# A nanobody against a DUF3870 domain-containing protein

Target, a DUF3870 domain-containing protein from Desulfovibrionaceae: MSNTSESCILIGGYAQPPKETAANFAYSILSCQLLINKKSHCVVHCHFNTISPLTSEYLNDMIFGYCFDNPIDPLLEKIQSHMYLSITSSVVHALRNAQERFKQIEIPD

Starting nanobody, numbered sequentially like the target: EVQLVESGGGLVQTGGSLRLSCTASGSTSDISLRGWYRQVPGTQYELVAGIRRLGLNNYEDSVKGRFTISRDNAKNTLYLQMNSLKPEDTGMYYCAGYFYYDFVASWGQGTQVTVSS

Backbone model:
């Protein structure tokens, strides 16, 4: 009962950045963390461990409001059509990884 | 503990206007109010409008040009101005906020908007 003020769960997603990129040299795993509302299943906030904070902020703005009850492909296509970075495919993989984890969990009350 | 309280809903005729408000209350002022969602009961939630840090605010396509989201950080209040309302705008409207330092997000109890033809 003491943590009933928390209305969200935190889901992680992971992917390896392409070899010989700045991201791969800086860290071996691209990760995302998504705060997802327990009732709506919608993303309220997210963070990626990208080298540039601009990239994580851009992704946060793009992903905010996505609801996991909906197909993820429209979101992934939107990202791919607006983000032209060496890590774009890794971002897509990390989000699919996060979606698969969401499908596997039983959300607590 | 922080609570979000939505208000400003009600019954309105097609073409009318409503202004929704969402106020954060509690022991902290660090909440980032992010957006408004809506749901017709028994359906999926959808984002209606969201505050963006990089660029223009985000709007669901069916509400663009009719709804305006704004935030007053001094009052810890998020607004949704809804103009030219249509029956399909009927639903329960929720605001969402995020506490950066605690990674806590909240929804309020919601405010009902009913648009009659």
């Amino acid at each position: 009962m003491s943590n009933t003020s928390e209305s969200c769960i935190l889901i992680g997603g992971y992917a390896q950045p392409p070899k010989e990129t700045a991201a791969n040299f800086a860290y071996s795993i691209l990760s995302c963390q998504l705060l997802i509302n327990k009732k709506s299943h919608c993303v309220v906030h997210c963070h990626f461990n990208t080298i540039s904070p601009l990239t994580s902020e851009y992704l946060n703005d793009m992903i905010f409001g996505y609801c996991f009850d909906n197909p993820i492909d429209p979101l992934l296509e939107k990202i791919q059509s607006h983000m032209y970075l060496s890590i774009t495919s890794s971002v897509v993989h990390a989000l699919r990884n996060a979606q698969e984890r969401f499908k596997q969990i039983e959300i607590p009350d | 503990e922080v609570q979000l309280v939505e208000s400003g809903g009600g019954l309105v005729q097609t073409g009318g206007s409503l202004r929704l408000s969402c106020t954060a209350s509690g022991s902290t002022s660090d909440i980032s109010l992010r957006g408004w969602y809506r749901q017709v009961p028994g359906t999926q939630y959808e984002l209606v409008a969201g505050i963006r840090r990089l660029g223009l605010n985000n709007y669901e396509d069916s509400v663009k040009g009719r709804f305006t989201i704004s935030r007053d950080n001094a009052k810890n209040t998020l607004y949704l101005q809804m103009n030219s309302l249509k029956p399909e705008d009927t639903g329960m409207y929720y605001c969402a906020g995020y506490f950066y330092y605690d990674f806590v997000a909240s929804w309020g109890q919601g405010t009902q908007v009913t648009v009659s033809s």

Every structure and effect described here is a computed prediction, and none rests on a binding measurement.

## CDR1 and CDR2

The first candidate carries N58K in CDR2, and predicted affinity rises. With Asn58, the nanobody has no reliably modelled position on the target. Lys58 hydrogen-bonds to the backbone of the target's Asp61, Met62 and Phe64 and rests against Phe64. Lysine's long, amine-tipped chain probably reaches carbonyl oxygens that asparagine cannot. This design becomes the current lead.

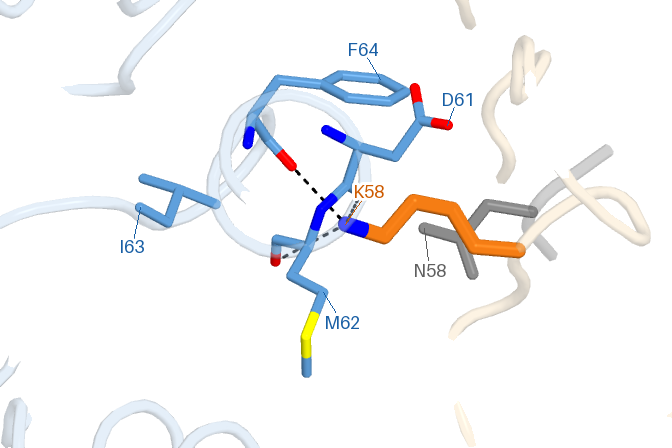
N58K beside target residues Asp61 to Phe64, with the old side chain gray, the new one orange and the target's residues blue. Throughout, dashed lines are the polar contacts of just the one model drawn; the text follows the consensus of the predictions, so the two can differ.

Adding L33R in CDR1 is predicted to boost binding greatly. Leu33 makes no lasting contact, whereas Arg33 forms salt bridges with the target's Glu57 and Asp61, hydrogen-bonds to the Glu57 backbone and lies against Asn60 and Phe64. A positive side chain appears well matched to this acidic helix.

The framework settles differently too. Binder Tyr37 and Trp107 now meet target Cys67 and Cys42, respectively, and the backbone of binder Tyr45 bonds to target Asn70. Binder Arg34 and Leu47 lose their packing on target Phe64. The swap is kept.

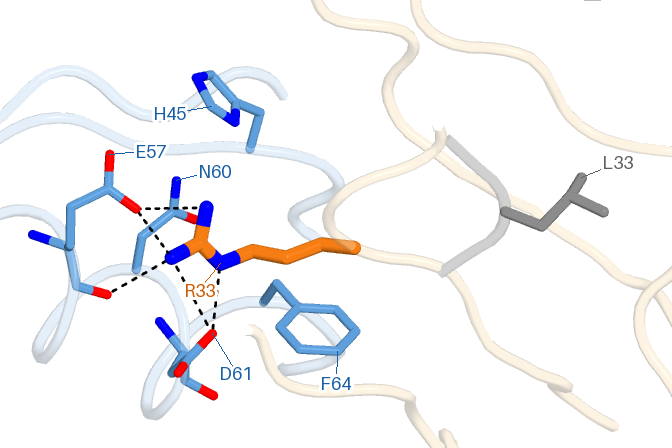
L33R with target Glu57, Asn60, Asp61 and Phe64, the old binder laid onto the new pose.

G55L in CDR2 is also expected to help. Gly55 only grazes the target's Asp61. Leu55 packs against target Tyr58 and bonds to Asp61 through its backbone, while binder Arg52 gains contact with target Phe64. Covering an aromatic ring with a nonpolar side chain is a plausible source of the gain. The current lead now carries L33R+G55L+N58K.

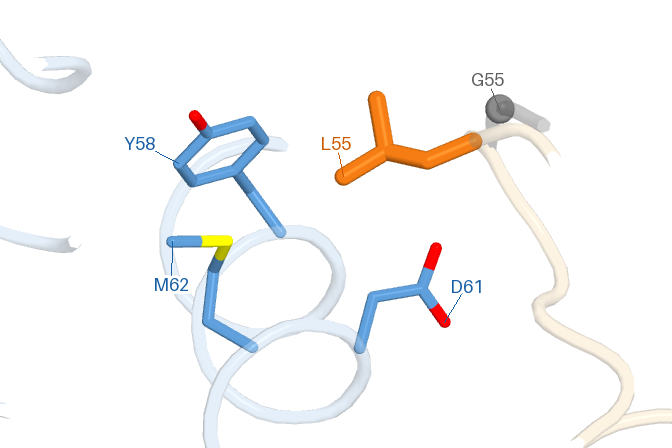
G55L with target Tyr58, Asp61 and Met62.

With K58I, predicted affinity falls. Isoleucine has no side-chain hydrogen-bond donor, and it gives up lysine's hold on target Asp61, Met62 and Phe64, merely brushing target Lys78. Binder Arg52 gains a bond to the Asp61 backbone but also sits near the like-charged Lys78, and the framework's Tyr45 loses its bond to target Asn70. The position seems to need both reach and a donor, so Lys58 stays.

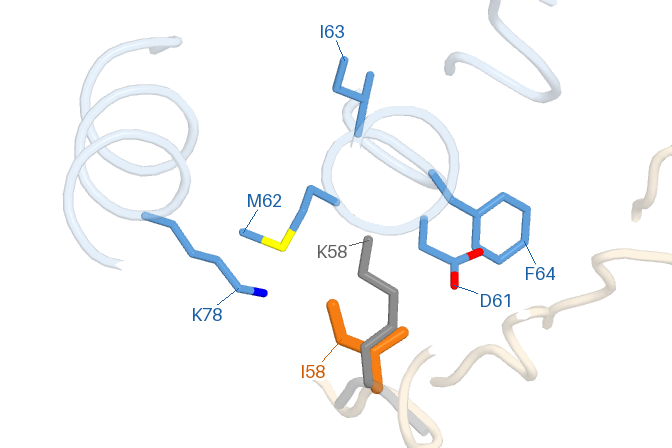
K58I with target Asp61 to Phe64 and Lys78.

L54I leaves predicted binding essentially unchanged. Either isomer packs against the target's Glu57 and Tyr58 and bonds to Asp61 through its own backbone. Moving the side chain's branch point apparently matters little here, and the current lead keeps leucine.

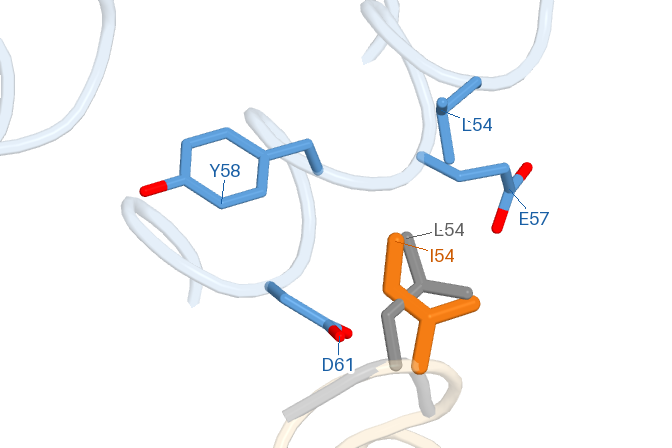
L54I with target Leu54, Glu57, Tyr58 and Asp61.

In CDR1, R34M is predicted to diminish binding and is dropped. Arginine and methionine alike only skim the target's Phe64, so direct contacts do not explain the result. Elsewhere, binder Leu55 gains contact with target Met62 and binder Tyr45 loses its bond to target Asn70, which may reflect a shift in how the nanobody sits.

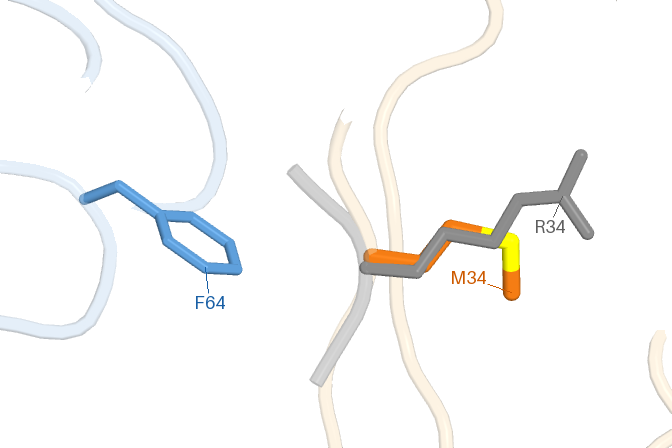
R34M near target Phe64.

## CDR3

S106R has no appreciable effect on predicted affinity. Neither serine nor arginine holds a steady contact with the target, so the added charge seems to have no partner. Ser106 remains.

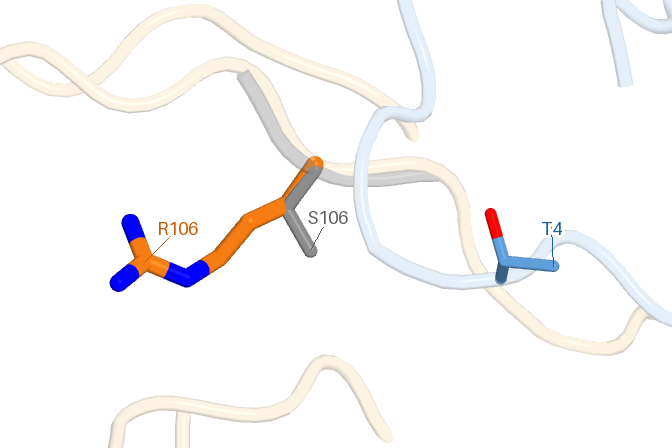
S106R near target Thr4.

## CDR2 and the target's 57–64 stretch

R53D is expected to hurt badly. Binder Arg53 forms a salt bridge with the target's Glu57. Asp53 keeps the backbone bond to target Asp61, but loses the bridge and places a negative charge close to Asp61. Binder Arg33 also loses its grip on Glu57, so the charge reversal appears to disturb the neighbouring interactions as well. The swap is discarded.

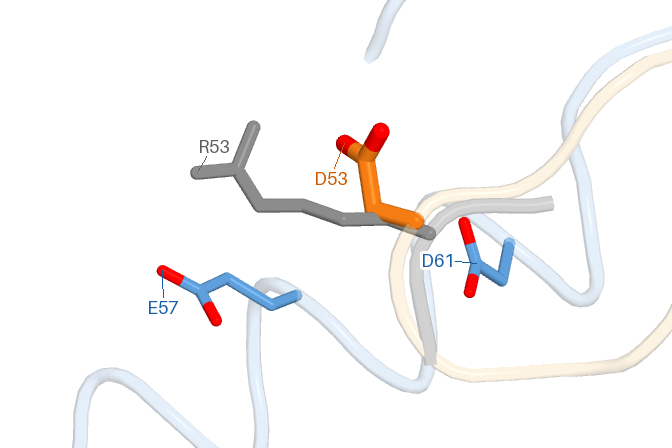
R53D with target Glu57 and Asp61.

Predicted affinity also falls steeply with G50D. Binder Gly50 makes only glancing contact with the target's Phe64, and with aspartate there the complex can no longer be modelled with confidence. No contacts are available to interpret, though a charged side chain may simply not fit in this spot. Glycine stays.

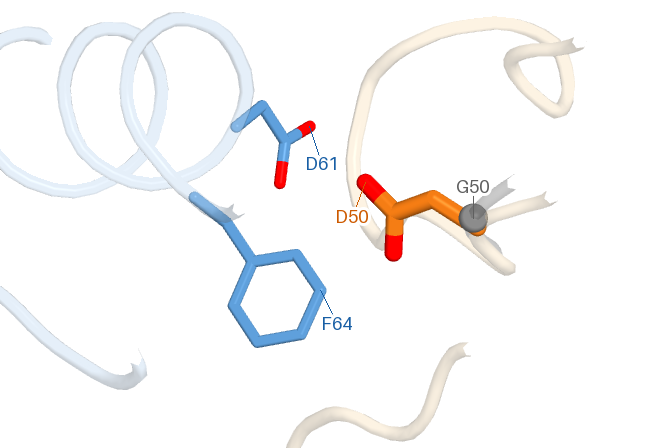
G50D with target Asp61 and Phe64.

## CDR3 and the target's strands

Y98I is predicted to diminish binding sharply. Binder Tyr98 lies against the target's Leu35 and His45, while the shorter isoleucine touches Val44 and His45 and no longer reaches Leu35. Farther away, binder Lys58 loses its bond to target Asp61 and its packing on Phe64, and binder Tyr45 lets go of target Asn70. The broad aromatic ring may help seat the whole nanobody, and it is retained.

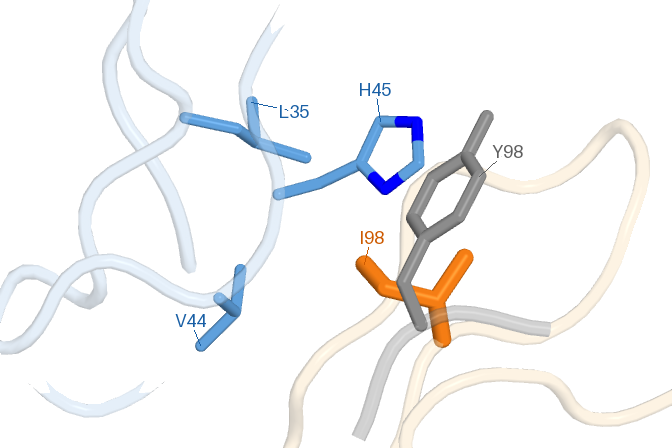
Y98I with target Leu35, Val44 and His45.

## The two hairpin loops, CDR1 and CDR2

The candidate with L55R shows a large fall in predicted affinity. Like leucine, Arg55 packs on the target's Tyr58 and makes the backbone bond to Asp61. It even adds a hydrogen bond to Tyr58 and packing on Asp61. However, its charge lands near target Lys78, and binder Lys58 and Tyr45 lose the same contacts as with Y98I. Repulsion probably outweighs the additions, so the current lead keeps Leu55.

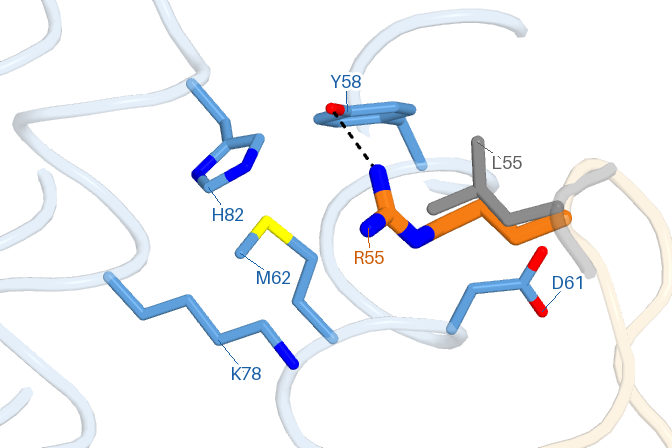
L55R with target Tyr58, Asp61, Met62, Lys78 and His82.

G50S is expected to hurt considerably. Serine packs against the target's Phe64 where glycine hardly touches it, and new hydrogen bonds form from binder Arg33, Tyr37 and Gln44. In exchange, binder Arg52 leaves Phe64, and binder Lys58 and Tyr45 lose their bonds to target Asp61 and Asn70. Even a small neutral side chain seems to displace more valuable contacts, and the swap is dropped.

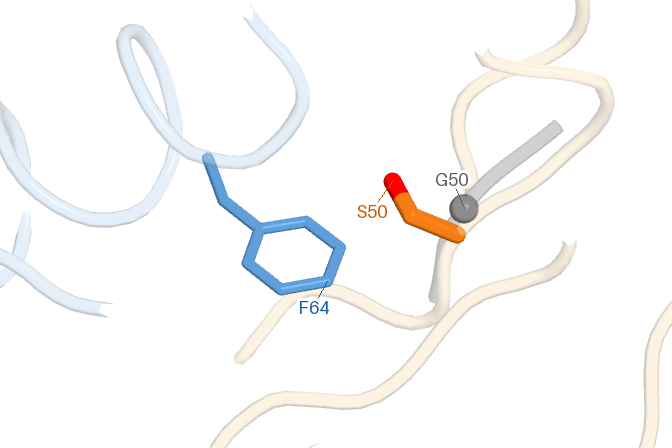
G50S with target Phe64.

With R33K, predicted affinity falls although the charge is conserved. Lysine keeps the salt bridge to the target's Glu57, but lacks arginine's bridge to Asp61, its bond to the Glu57 backbone and its packing on Asn60 and Phe64. Binder Trp107 also loses touch with target Val44. Arginine's flat guanidinium group can probably serve several partners at once in a way that a single amine cannot, so Arg33 stays.

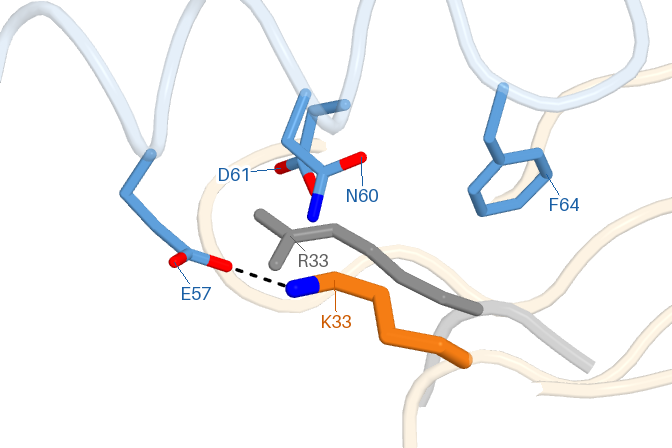
R33K with target Glu57, Asn60, Asp61 and Phe64.

The same exchange next door, R34K, leaves predicted binding about level. Both residues make only marginal contact with the target's Phe64. Since methionine fares worse here, a positive or polar tip may be useful, although no direct contact shows why. The current lead is unchanged.

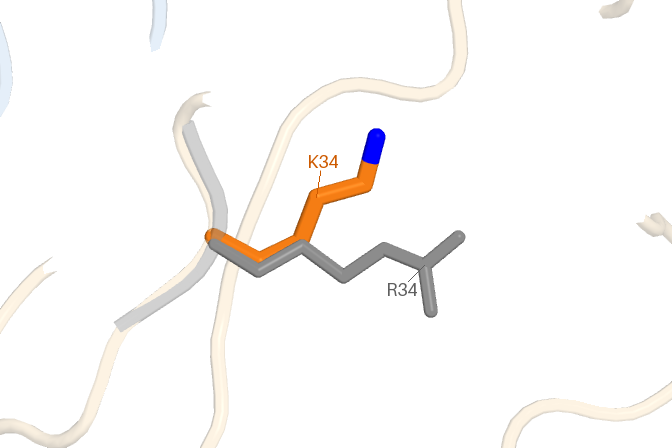
R34K, with no target residue close enough to be drawn.

G50P is predicted to diminish binding severely. Glycine's light touch on the target's Phe64 gives way to a complex with no dependable placement, as with aspartate. Proline adds bulk and restricts the backbone. Taken together, the swaps at this position suggest that it needs glycine's small size, its conformational freedom, or both, and Gly50 is retained.

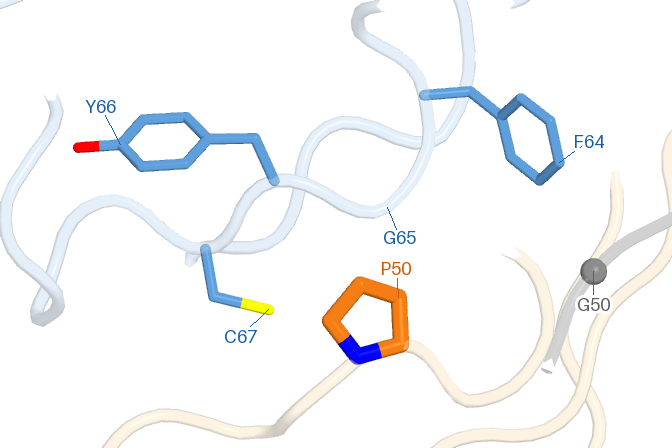
G50P with target Phe64 to Cys67, the variant laid onto the earlier design's pose.

## CDR3 and CDR1 side chains

Y98T lowers predicted affinity, though less than Y98I does. Threonine likewise trades tyrosine's contact with target Leu35 for one with Val44, but it adds a hydrogen bond to His45 while still packing against it. That bond may partly offset the missing ring. Neither short, branched residue matches Tyr98, which stays.

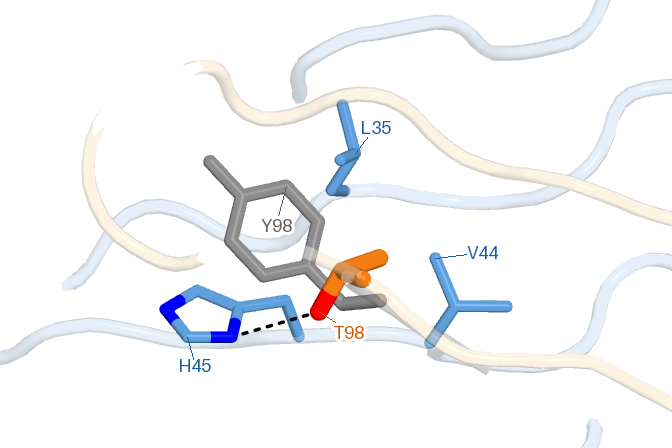
Y98T with target Leu35, Val44 and His45.

R33M brings a steep fall in predicted affinity and is discarded. Methionine is long but uncharged, and it keeps none of arginine's contacts with the target's Glu57, Asn60, Asp61 and Phe64. Binder Tyr37, Tyr45 and Lys58 lose contacts too, which gains at binder Arg34, Arg52 and Leu55 do not appear to offset. Leucine and methionine both fail to engage, lysine engages partly and arginine most fully, suggesting that charge comes first here and shape adds to it.

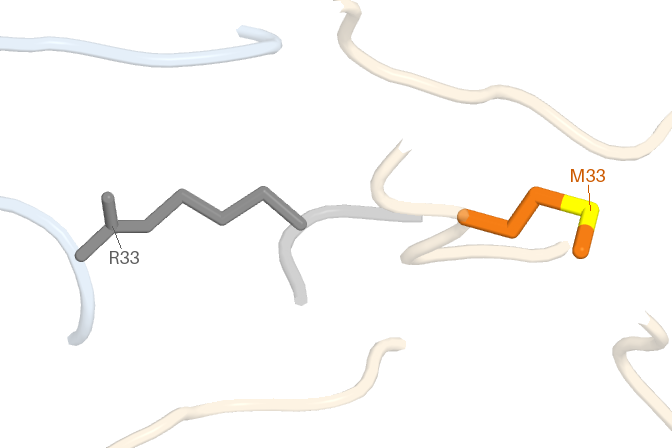
R33M, with the old binder laid onto the new pose and no target residue close enough to be drawn.

## What this target wants from a binder

The best design overall is L33R+G55L+N58K. It has a confidently modelled interface and is predicted to bind far better than the starting nanobody.

Its sequence: EVQLVESGGGLVQTGGSLRLSCTASGSTSDISRRGWYRQVPGTQYELVAGIRRLLLNKYEDSVKGRFTISRDNAKNTLYLQMNSLKPEDTGMYYCAGYFYYDFVASWGQGTQVTVSS

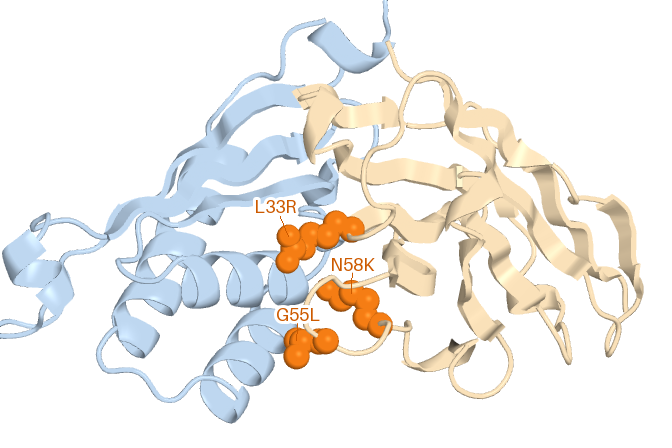
The whole final complex, with the target pale blue, the binder pale orange and the side chains that differ from the start as orange spheres.

The predictions favor a binder that grips the target from Glu57 to Phe64. The acidic pair Glu57 and Asp61 is best met by arginine at binder position 33, with Arg53 also pairing with Glu57. Lysine at binder position 58 reaches the backbone of target Asp61, Met62 and Phe64. Target Tyr58 suits nonpolar cover from leucine at position 55 and either leucine or isoleucine at 54.

On the target's strands, the predictions favor the large ring of binder Tyr98 against Leu35 and His45. Framework residues Tyr37, Tyr45 and Trp107 extend the modelled interface, although no candidate tests them directly. Binder position 34 accepts arginine or lysine, and position 106 serine or arginine.

The changes to avoid, according to the predictions, are replacing Gly50, putting an acid at 53, removing the charge at 33, 34 or 58, and shrinking Tyr98. Positive charge is favored only in the right place, since arginine at binder position 55 approaches the target's Lys78 and is expected to weaken binding despite making additional contacts.